# Side-chain swaps in a nanobody against a Streptomyces aldolase

The surface covered by the nanobody was a set of strands and adjoining loops on ketohydroxyglutarate aldolase from Streptomyces, in which aliphatic side chains lay among numerous acidic ones. The sequence used may represent a single domain of the enzyme. Every structure and binding outcome described here was computed, and none was measured.

Target sequence: MNSASSDSRDAGSEVRKVRVIVALDPDRFDAAVAAARNAGLTVESEMREIGTVVGTVPENALAALAAADGVEEVEQERTYRLPDPGSPMQ

Starting nanobody: QVQLQESGGGLVQAGGSLRLSCTTSGFASGLSFMSWFRQAPGEEREFVGRINPRDGSTRYADSVKGRFTISRDNAKNTFYLQMNSLKTEDTAVYYCAAASAGTTRPYWGQGTQVTVSS

Predicted structure:
């Protein structure tokens, strides 16, 4: 029927994207990055020296990213608040 | 700004043990996986191992499995490399590194020398 008239607005923009830090197999970095991209990762930086990439992924693709070949761990961005060294409770 | 500082390096006889420390300080959004690398003179930097700070899971290079252990102290922002059964081949500068979503490059410490004598 008349489906073309309904897509003048992008309803798919409601899928939340999350920033992730991805640990890859250090022995297969390039292949692992490619697999992560195929699973929906948009790469923002490659830290090849430590086998890690930073990027964004649709929230509904997190499971596929975590299962991608050569992807070892996926960590959603979180604030890791380090204790202040000189801040004892007084 | 995040700073990484290694300590605990030194001279040790083959078969001996050392424990390296990597202390993190400063504020960092998105700090994640913590790793040890090493570099001997004339060689490329080599992966030693990684720890996930969330669940403590680890991964090691084959050359150190069963001899080296990475751990962390949740309260002190410190992670450790316990090195046992050291060999002369383990002689290198050891570096800790951390990944962060807030940067395009990893954070690195300045390195600590480990020298294993026969």
């Amino acid at each position: 029927m008349n489906s073309a008239s309904s897509d003048s607005r992008d309803a798919g923009s409601e899928v939340r994207k999350v920033r992730v830090i991805v640990a890859l197999d250090p022995d297969r970095f390039d292949a692992a990055v490619a697999a992560a991209r195929n699973a929906g990762l948009t790469v923002e930086s490659e830290m090849r020296e430590i086998g890690t990439v930073v990027g964004t992924v649709p929230e509904n693709a997190l499971a596929a990213l975590a299962a991608a070949d050569g992807v070892e761990e996926v960590e959603q961005e979180r604030t890791y608040r380090l204790p202040d060294p000189g801040s004892p409770m007084q | 700004q995040v700073q990484l500082q290694e300590s605990g390096g030194g001279l040790v006889q083959a078969g001996g043990s050392l424990r390296l420390s990597c202390t993190t300080s400063g504020f960092a959004s998105g700090l994640s996986f913590m790793s040890w690398f090493r570099q001997a003179p004339g060689e490329e930097r080599e992966f030693v191992g990684r720890i996930n700070p969330r669940d403590g899971s680890t991964r090691y290079a084959d050359s150190v499995k069963g001899r080296f252990t990475i751990s962390r102290d949740n309260a002190k922002n410190t992670f450790y490399l316990q090195m046992n059964s050291l060999k002369t081949e383990d002689t290198a500068v050891y570096y800790c590194a951390a990944a962060s979503a807030g940067t395009t490059r990893p954070y690195w410490g300045q390195g600590t020398q480990v020298t294993v004598s026969s």

In the starting model, F33 of the nanobody's CDR1 lay across target I21, A23, E73 and E75. In CDR2, R50 and R59 formed salt bridges with target E72, and R59 also paired with target D25. P106 of CDR3 and the framework residues F37 and W108 gathered around target I50.

Each mutant was made from, and compared with, the best design at that point, called the current lead. Residues belong to the nanobody unless marked as the target's.

## 1. R54N

The R54N swap was predicted to be inconsequential for binding. In CDR2, R54 had formed a salt bridge with target E75 while lying near the like charge of target R78. Asparagine hydrogen-bonded to both, so the loss of an attraction may have been balanced by relief from a repulsion. The starting design remained the current lead.

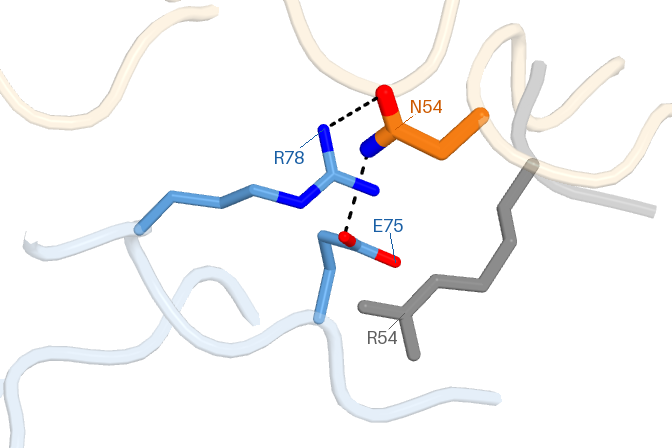
R54N beside target E75 and R78, with the old side chain in gray, the new one in orange and target residues in blue. Each close-up shows one of several predicted models, with close polar atoms joined by dashes; only those that persist from model to model count as bonds in the text.

## 2. A28T/R54Y

With A28T/R54Y, the modelled interaction was essentially undisturbed. A28 in CDR1 had only grazed target Y80, and threonine found no lasting partner. Y54 gave up the salt bridge but rested against target E75 and R78, again suggesting that position 54 did not need a positive charge. Neither swap was kept.

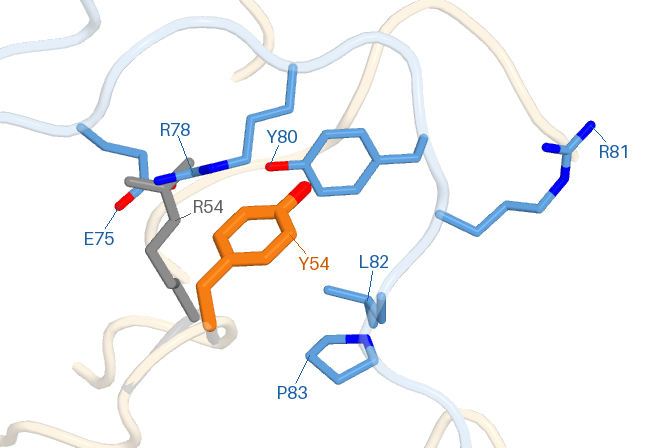
R54Y near target E75 and R78, with the old binder superimposed on the new pose.

## 3. F33T/R50I

F33T/R50I amounted to a severe downgrade in predicted binding. It removed both the aromatic ring over target I21 and A23 and the salt bridge to target E72, and the mutant could not be placed reliably on the target. Either loss might have been responsible, and the pair was discarded.

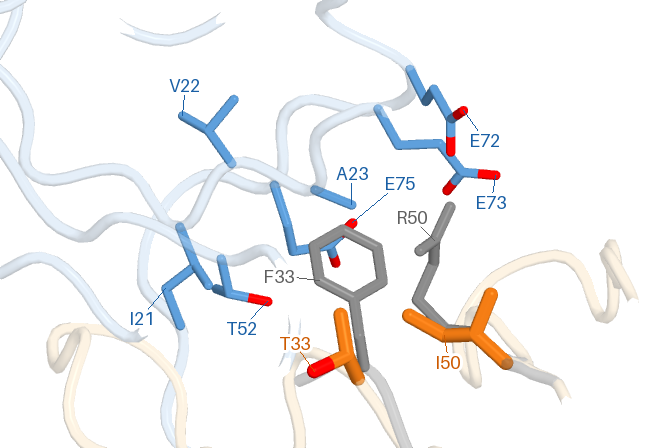
F33T/R50I overlaid on the earlier design's pose, with target I21, A23, E72 and their neighbours.

## 4. P106F

In the P106F mutant, the computed interaction with the target was weakened. Proline had sat against target M47 and I50, whereas phenylalanine met target I21 and I50, and the nanobody shifted. F47 and R50 gained hydrogen bonds to the target backbone, but S32 left target I21, and F33 and R54 lost their packing against target E75. The ring was probably too bulky for the original arrangement, and proline was retained.

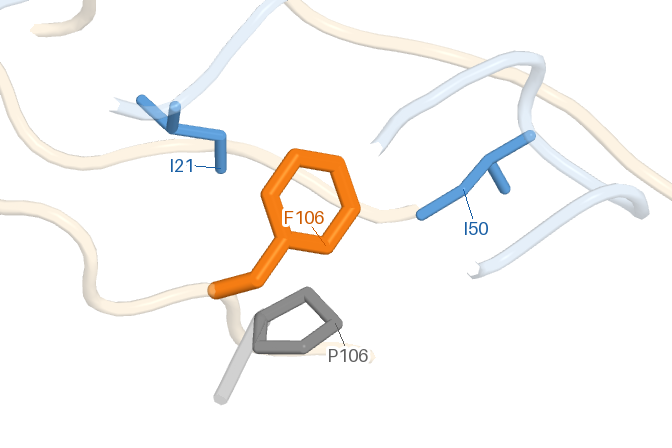
P106F with target I21 and I50, the old binder being laid onto the new pose.

## 5. G26V/P106M

For G26V/P106M, the predicted verdict was neutral. G26 in CDR1 had scarcely reached target L82, and valine made no stable contact. M106 kept target M47 and I50 and added target E49, although T104 parted from target S45. A flexible chain apparently fitted where the rigid ring had not, but the current lead was unchanged.

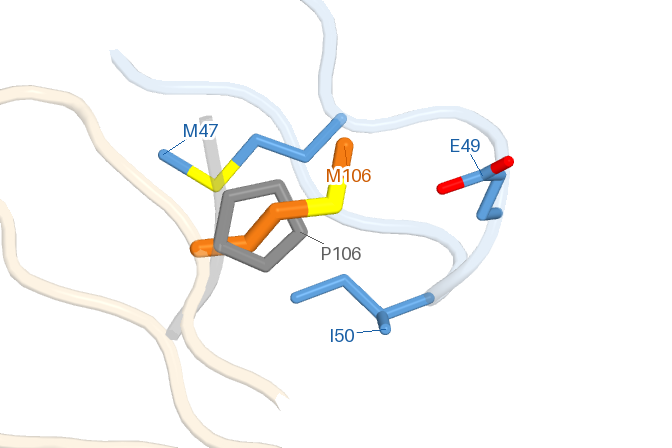
P106M beside target M47, E49 and I50.

## 6. G30D/F33E

Owing to G30D/F33E, the predicted interaction was badly undermined. D30 lost the glancing contacts of glycine, while E33 exchanged the broad packing of phenylalanine for a hydrogen bond to target T52. New contacts from R50 and A99 did not compensate. A carboxylate plausibly suited this hydrophobic, acid-rimmed patch poorly, though G30D may have shared the blame. Both swaps were dropped.

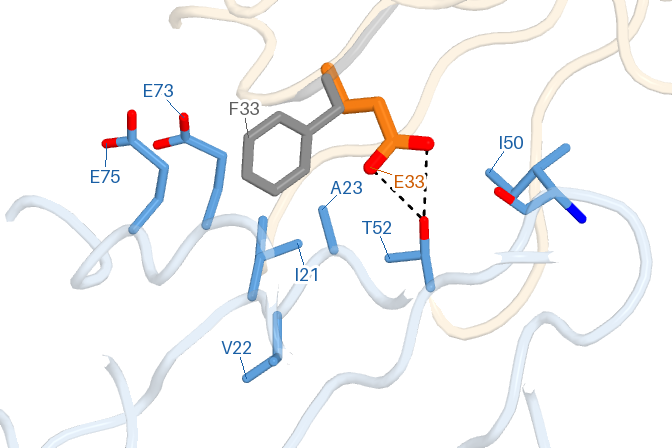
F33E among target residues including I21, A23, T52, E73 and E75.

## 7. F27L

F27L was best regarded as a neutral swap for modelled binding. F27 in CDR1 had leaned on target R81, and leucine held no persistent contact. That peripheral packing therefore seemed to contribute little, and the starting design stayed in place.

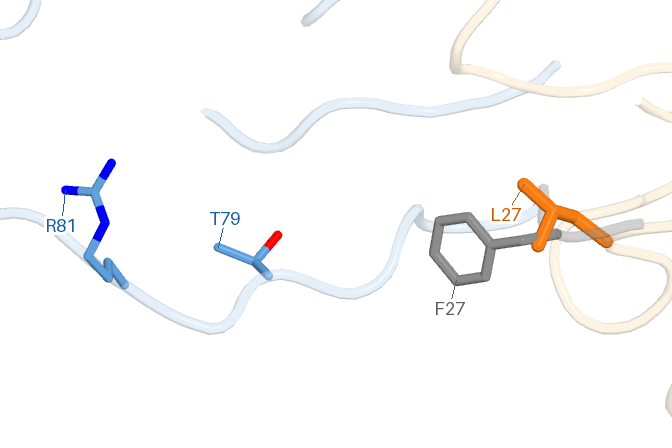
F27L with target T79 and R81.

## 8. R50K/P106I

In the R50K/P106I mutant, the predicted interaction was greatly weakened. No dependable pose emerged, so the new contacts could not be read. Lysine retained the charge that had paired with target E72 but lacked arginine's reach and forked hydrogen-bonding group, and isoleucine brought a branched chain to the position facing target M47 and I50. Their effects could not be separated, and neither was adopted.

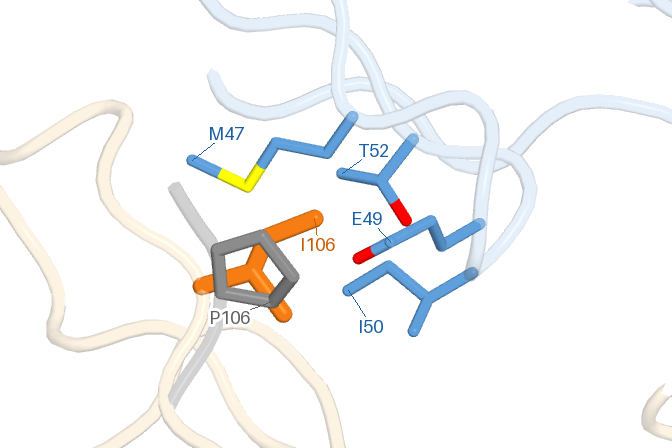
P106I overlaid on the earlier design's pose, near target M47, E49, I50 and T52.

## 9. S32D

The S32D swap was computed to be beneficial. Like serine, aspartate at this CDR1 position lay against target I21, and A99 in CDR3 gained contact with target M47. The local contacts did not explain the improvement, although a small change in the seating of the loops may have contributed. The S32D mutant became the current lead.

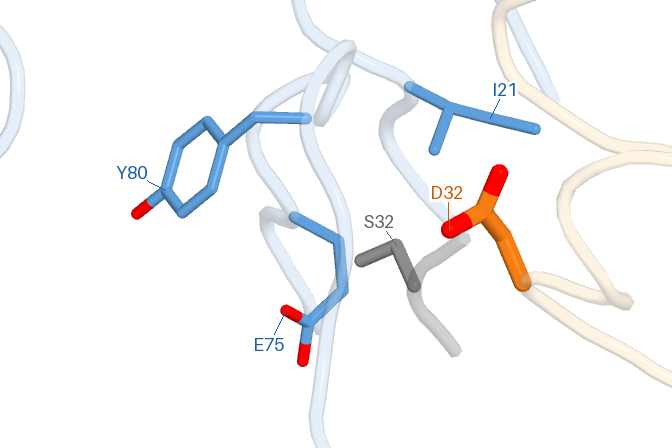
S32D with target I21, E75 and Y80.

## 10. D32S/R54F

As a result of D32S/R54F, the modelled interaction was undermined. S32 still touched target I21, but the contact between A99 and target M47 disappeared. F54 lay against target E75 and R78, without arginine's salt bridge or its hydrogen bond to the backbone of target Q76. Undoing the favorable S32D swap could have accounted for the decline, leaving the role of R54F uncertain. The current lead kept D32 and R54.

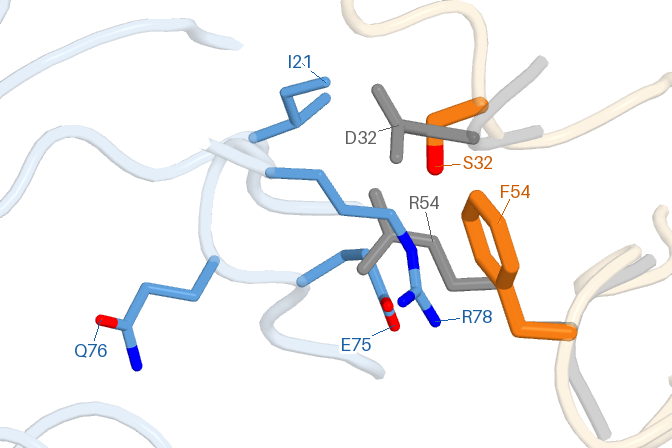
D32S/R54F with target I21, E75, Q76 and R78.

## 11. F33M/A97F

F33M/A97F represented a major downgrade to expected binding. F33 had spanned target I21, V22, A23, E73 and E75, while A97, at the base of CDR3, had just brushed target I50. The mutant had no trustworthy pose and was set aside. Methionine may have been a poor substitute for a flat ring, or F97 may have crowded the interface.

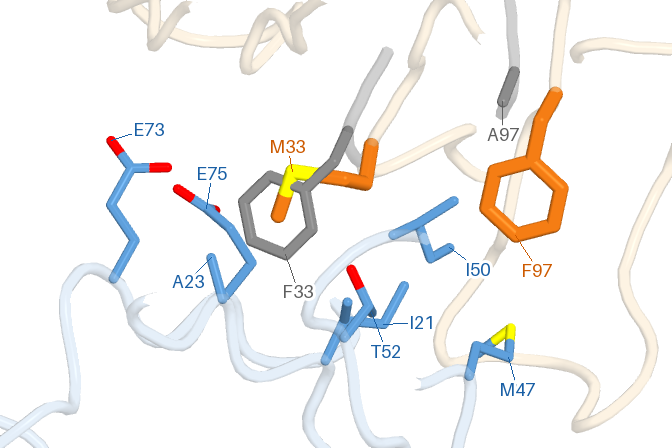
F33M/A97F with target residues including I21, A23, M47 and I50.

## 12. D55H/P106L

In the D55H/P106L mutant, the computed interaction was much weaker. In CDR2, H55 replaced a charge close to target E73 and E75 with a hydrogen bond to the latter, while L106 kept target I50 but lost target M47. The nanobody moved, and W108 lost its hydrogen bond to target E49. The resemblance to P106F pointed toward position 106 without proving it responsible, and neither swap went forward.

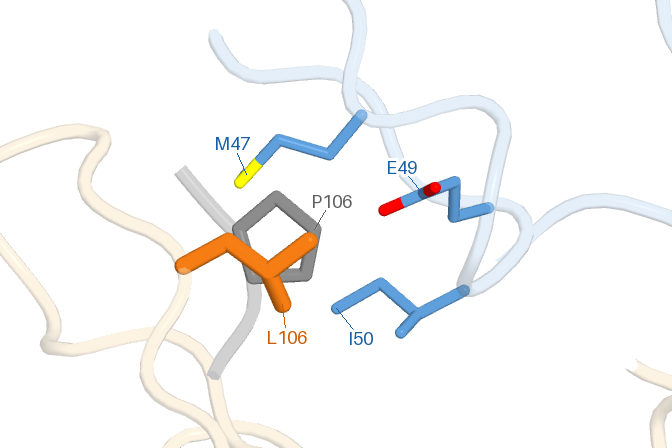
P106L beside target M47, E49 and I50.

## 13. R54H/S57N

The prediction for R54H/S57N was favorable. H54 only skimmed target E75, giving up the salt bridge but also ending the close approach to the like charge of target R78. N57, also in CDR2, preserved serine's hydrogen bond to target E73, and D32 came up against target E75 despite their shared charge. These contacts offered no clear explanation, and neither swap could be credited alone. Both joined S32D in the current lead.

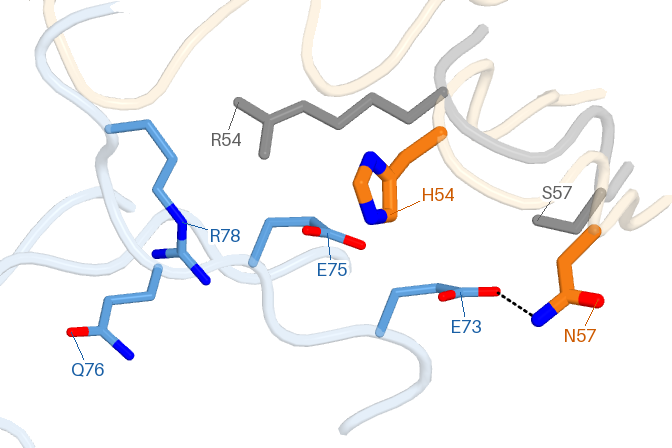
R54H/S57N with target E73, E75, Q76 and R78.

## 14. A99V

Because of A99V, the predicted interaction was impaired. Alanine had rested on target M47, and valine reached target I21 and I50 as well. The wider hydrophobic contact brought no benefit, perhaps because a branched side chain strained an already close fit beneath CDR3. Alanine was retained.

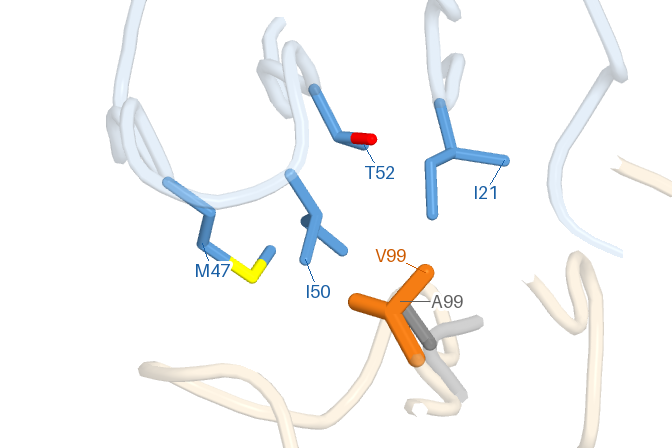
A99V among target I21, M47, I50 and T52.

## 15. R50Y

R50Y was a steep downgrade to modelled binding. Arginine had lain along target A23 and paired with target E72, and with tyrosine no reliable pose was obtained. This single swap isolated position 50, suggesting that a neutral ring could not replace a long, positively charged chain there. The current lead kept R50.

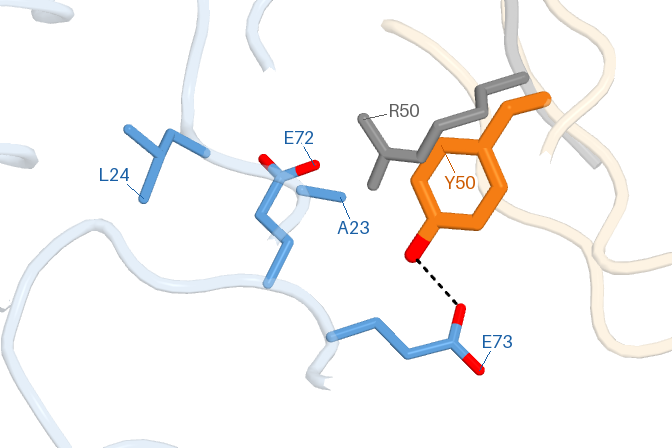
R50Y with target A23, L24, E72 and E73.

## 16. L31D

In the L31D mutant, the expected interaction with the target was sharply weakened. L31 in CDR1 had touched target Y80 in the starting design but had no regular partner in the current lead. D31 settled against target R78, while neighbouring D32 lost target I21 and E75. Replacing a hydrophobic residue with a charged one may have rearranged the loop, and the swap was rejected.

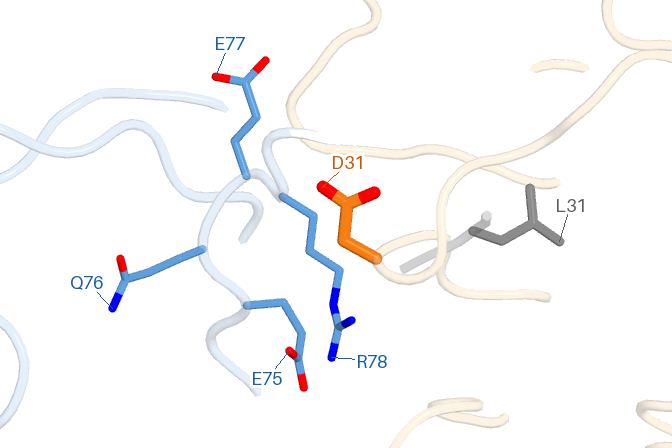
L31D near target E75, Q76, E77 and R78, with the old binder superimposed on the new pose.

## 17. D32F/S100R

The D32F/S100R pair was predicted to be detrimental. F32 hardly reached target I21, against which aspartate had packed, and R100 in CDR3 made only marginal contact with target M47. A101 lost target I21 and E77, A99 gained target T52, and a backbone hydrogen bond to target S45 passed from T104 to T103. One or both larger residues had probably displaced CDR3, and the current lead stood.

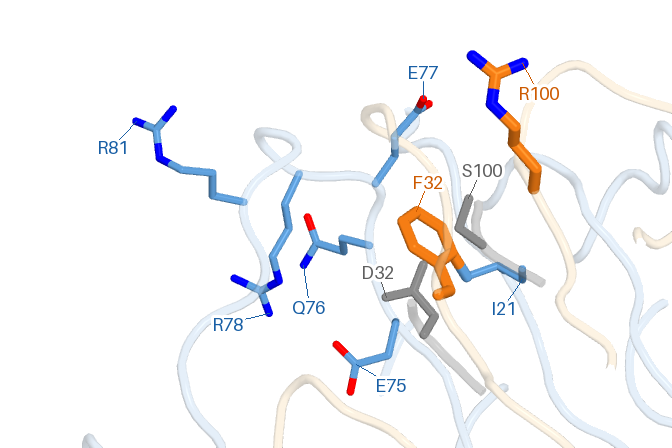
D32F/S100R with target residues including I21, E75 and E77.

## 18. L31I

Through L31I, the modelled interaction was reinforced. Neither leucine nor isoleucine held a steady contact with the target, but F33 extended its packing to target T52, and D32 no longer pressed against target E75. Together with L31D, this suggested that position 31 acted indirectly, by shaping CDR1. The swap was carried into the current lead.

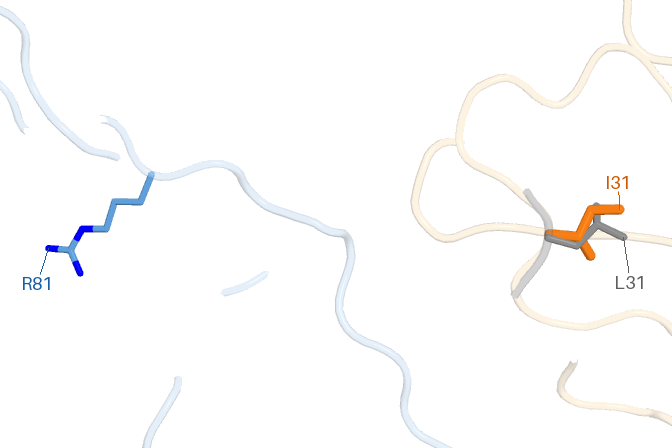
L31I with target R81.

## 19. F33W/G102T

F33W/G102T proved a large downgrade to predicted binding. Tryptophan kept most of phenylalanine's partners and hydrogen-bonded to target T52, but lost target E73. T102 in CDR3 packed against target E77, which glycine had only grazed, and R59 came away from target P26. Either the larger ring or the loss of glycine's flexibility could have disturbed the fit, and neither swap was kept.

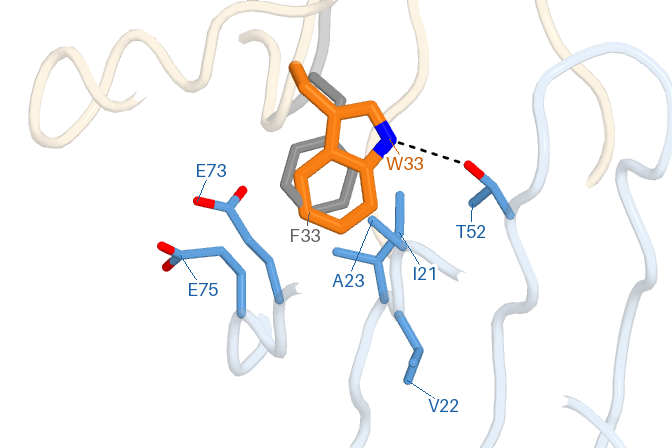
F33W with target I21, V22, A23, T52, E73 and E75, the old binder being laid onto the new pose.

## The resulting design and the preferences of the target

The best design overall was mutant 18, which carried L31I/S32D/R54H/S57N. Its predicted binding was far better than that of the starting nanobody, and its interface was modelled with confidence.

Final nanobody: QVQLQESGGGLVQAGGSLRLSCTTSGFASGIDFMSWFRQAPGEEREFVGRINPHDGNTRYADSVKGRFTISRDNAKNTFYLQMNSLKTEDTAVYYCAAASAGTTRPYWGQGTQVTVSS

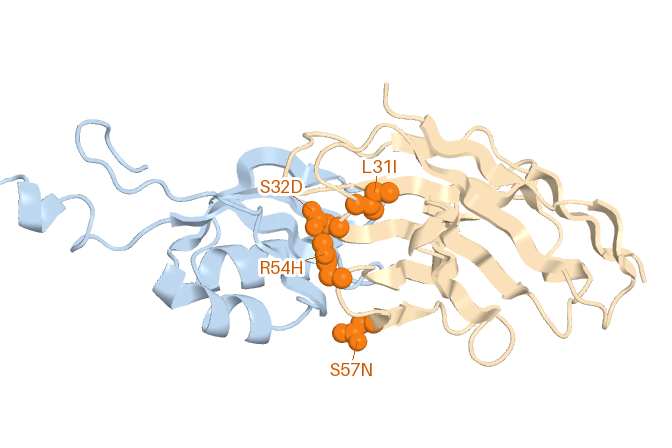
The whole final complex, with the target in pale blue, the binder in pale orange and side chains that differ from the start as orange spheres.

The predictions favored an interface built on three regions. At the centre, phenylalanine at position 33 covered target I21, V22, A23, T52, E73 and E75. Every mutant that replaced it fared far worse, although each also carried a second swap. At the acidic edge, arginine at position 50 paired with target E72, supported by R59 against target D25 and E72 and by N52 against target E73 and E75. Around target M47 and I50, compact A99 and P106 packed alongside F37 and W108. The roles of F37, N52, R59 and W108 were inferred from contacts alone, since they were never varied.

Around this core, the models preferred isoleucine at position 31, aspartate at 32, and histidine at 54 together with asparagine at 57. They tolerated leucine at 27 and, in a double mutant, methionine at 106. On these predictions, the changes to avoid were replacing F33 or R50, putting aspartate at 31, and adding bulk with valine at 99 or phenylalanine at 106, even where the larger side chain made new contacts.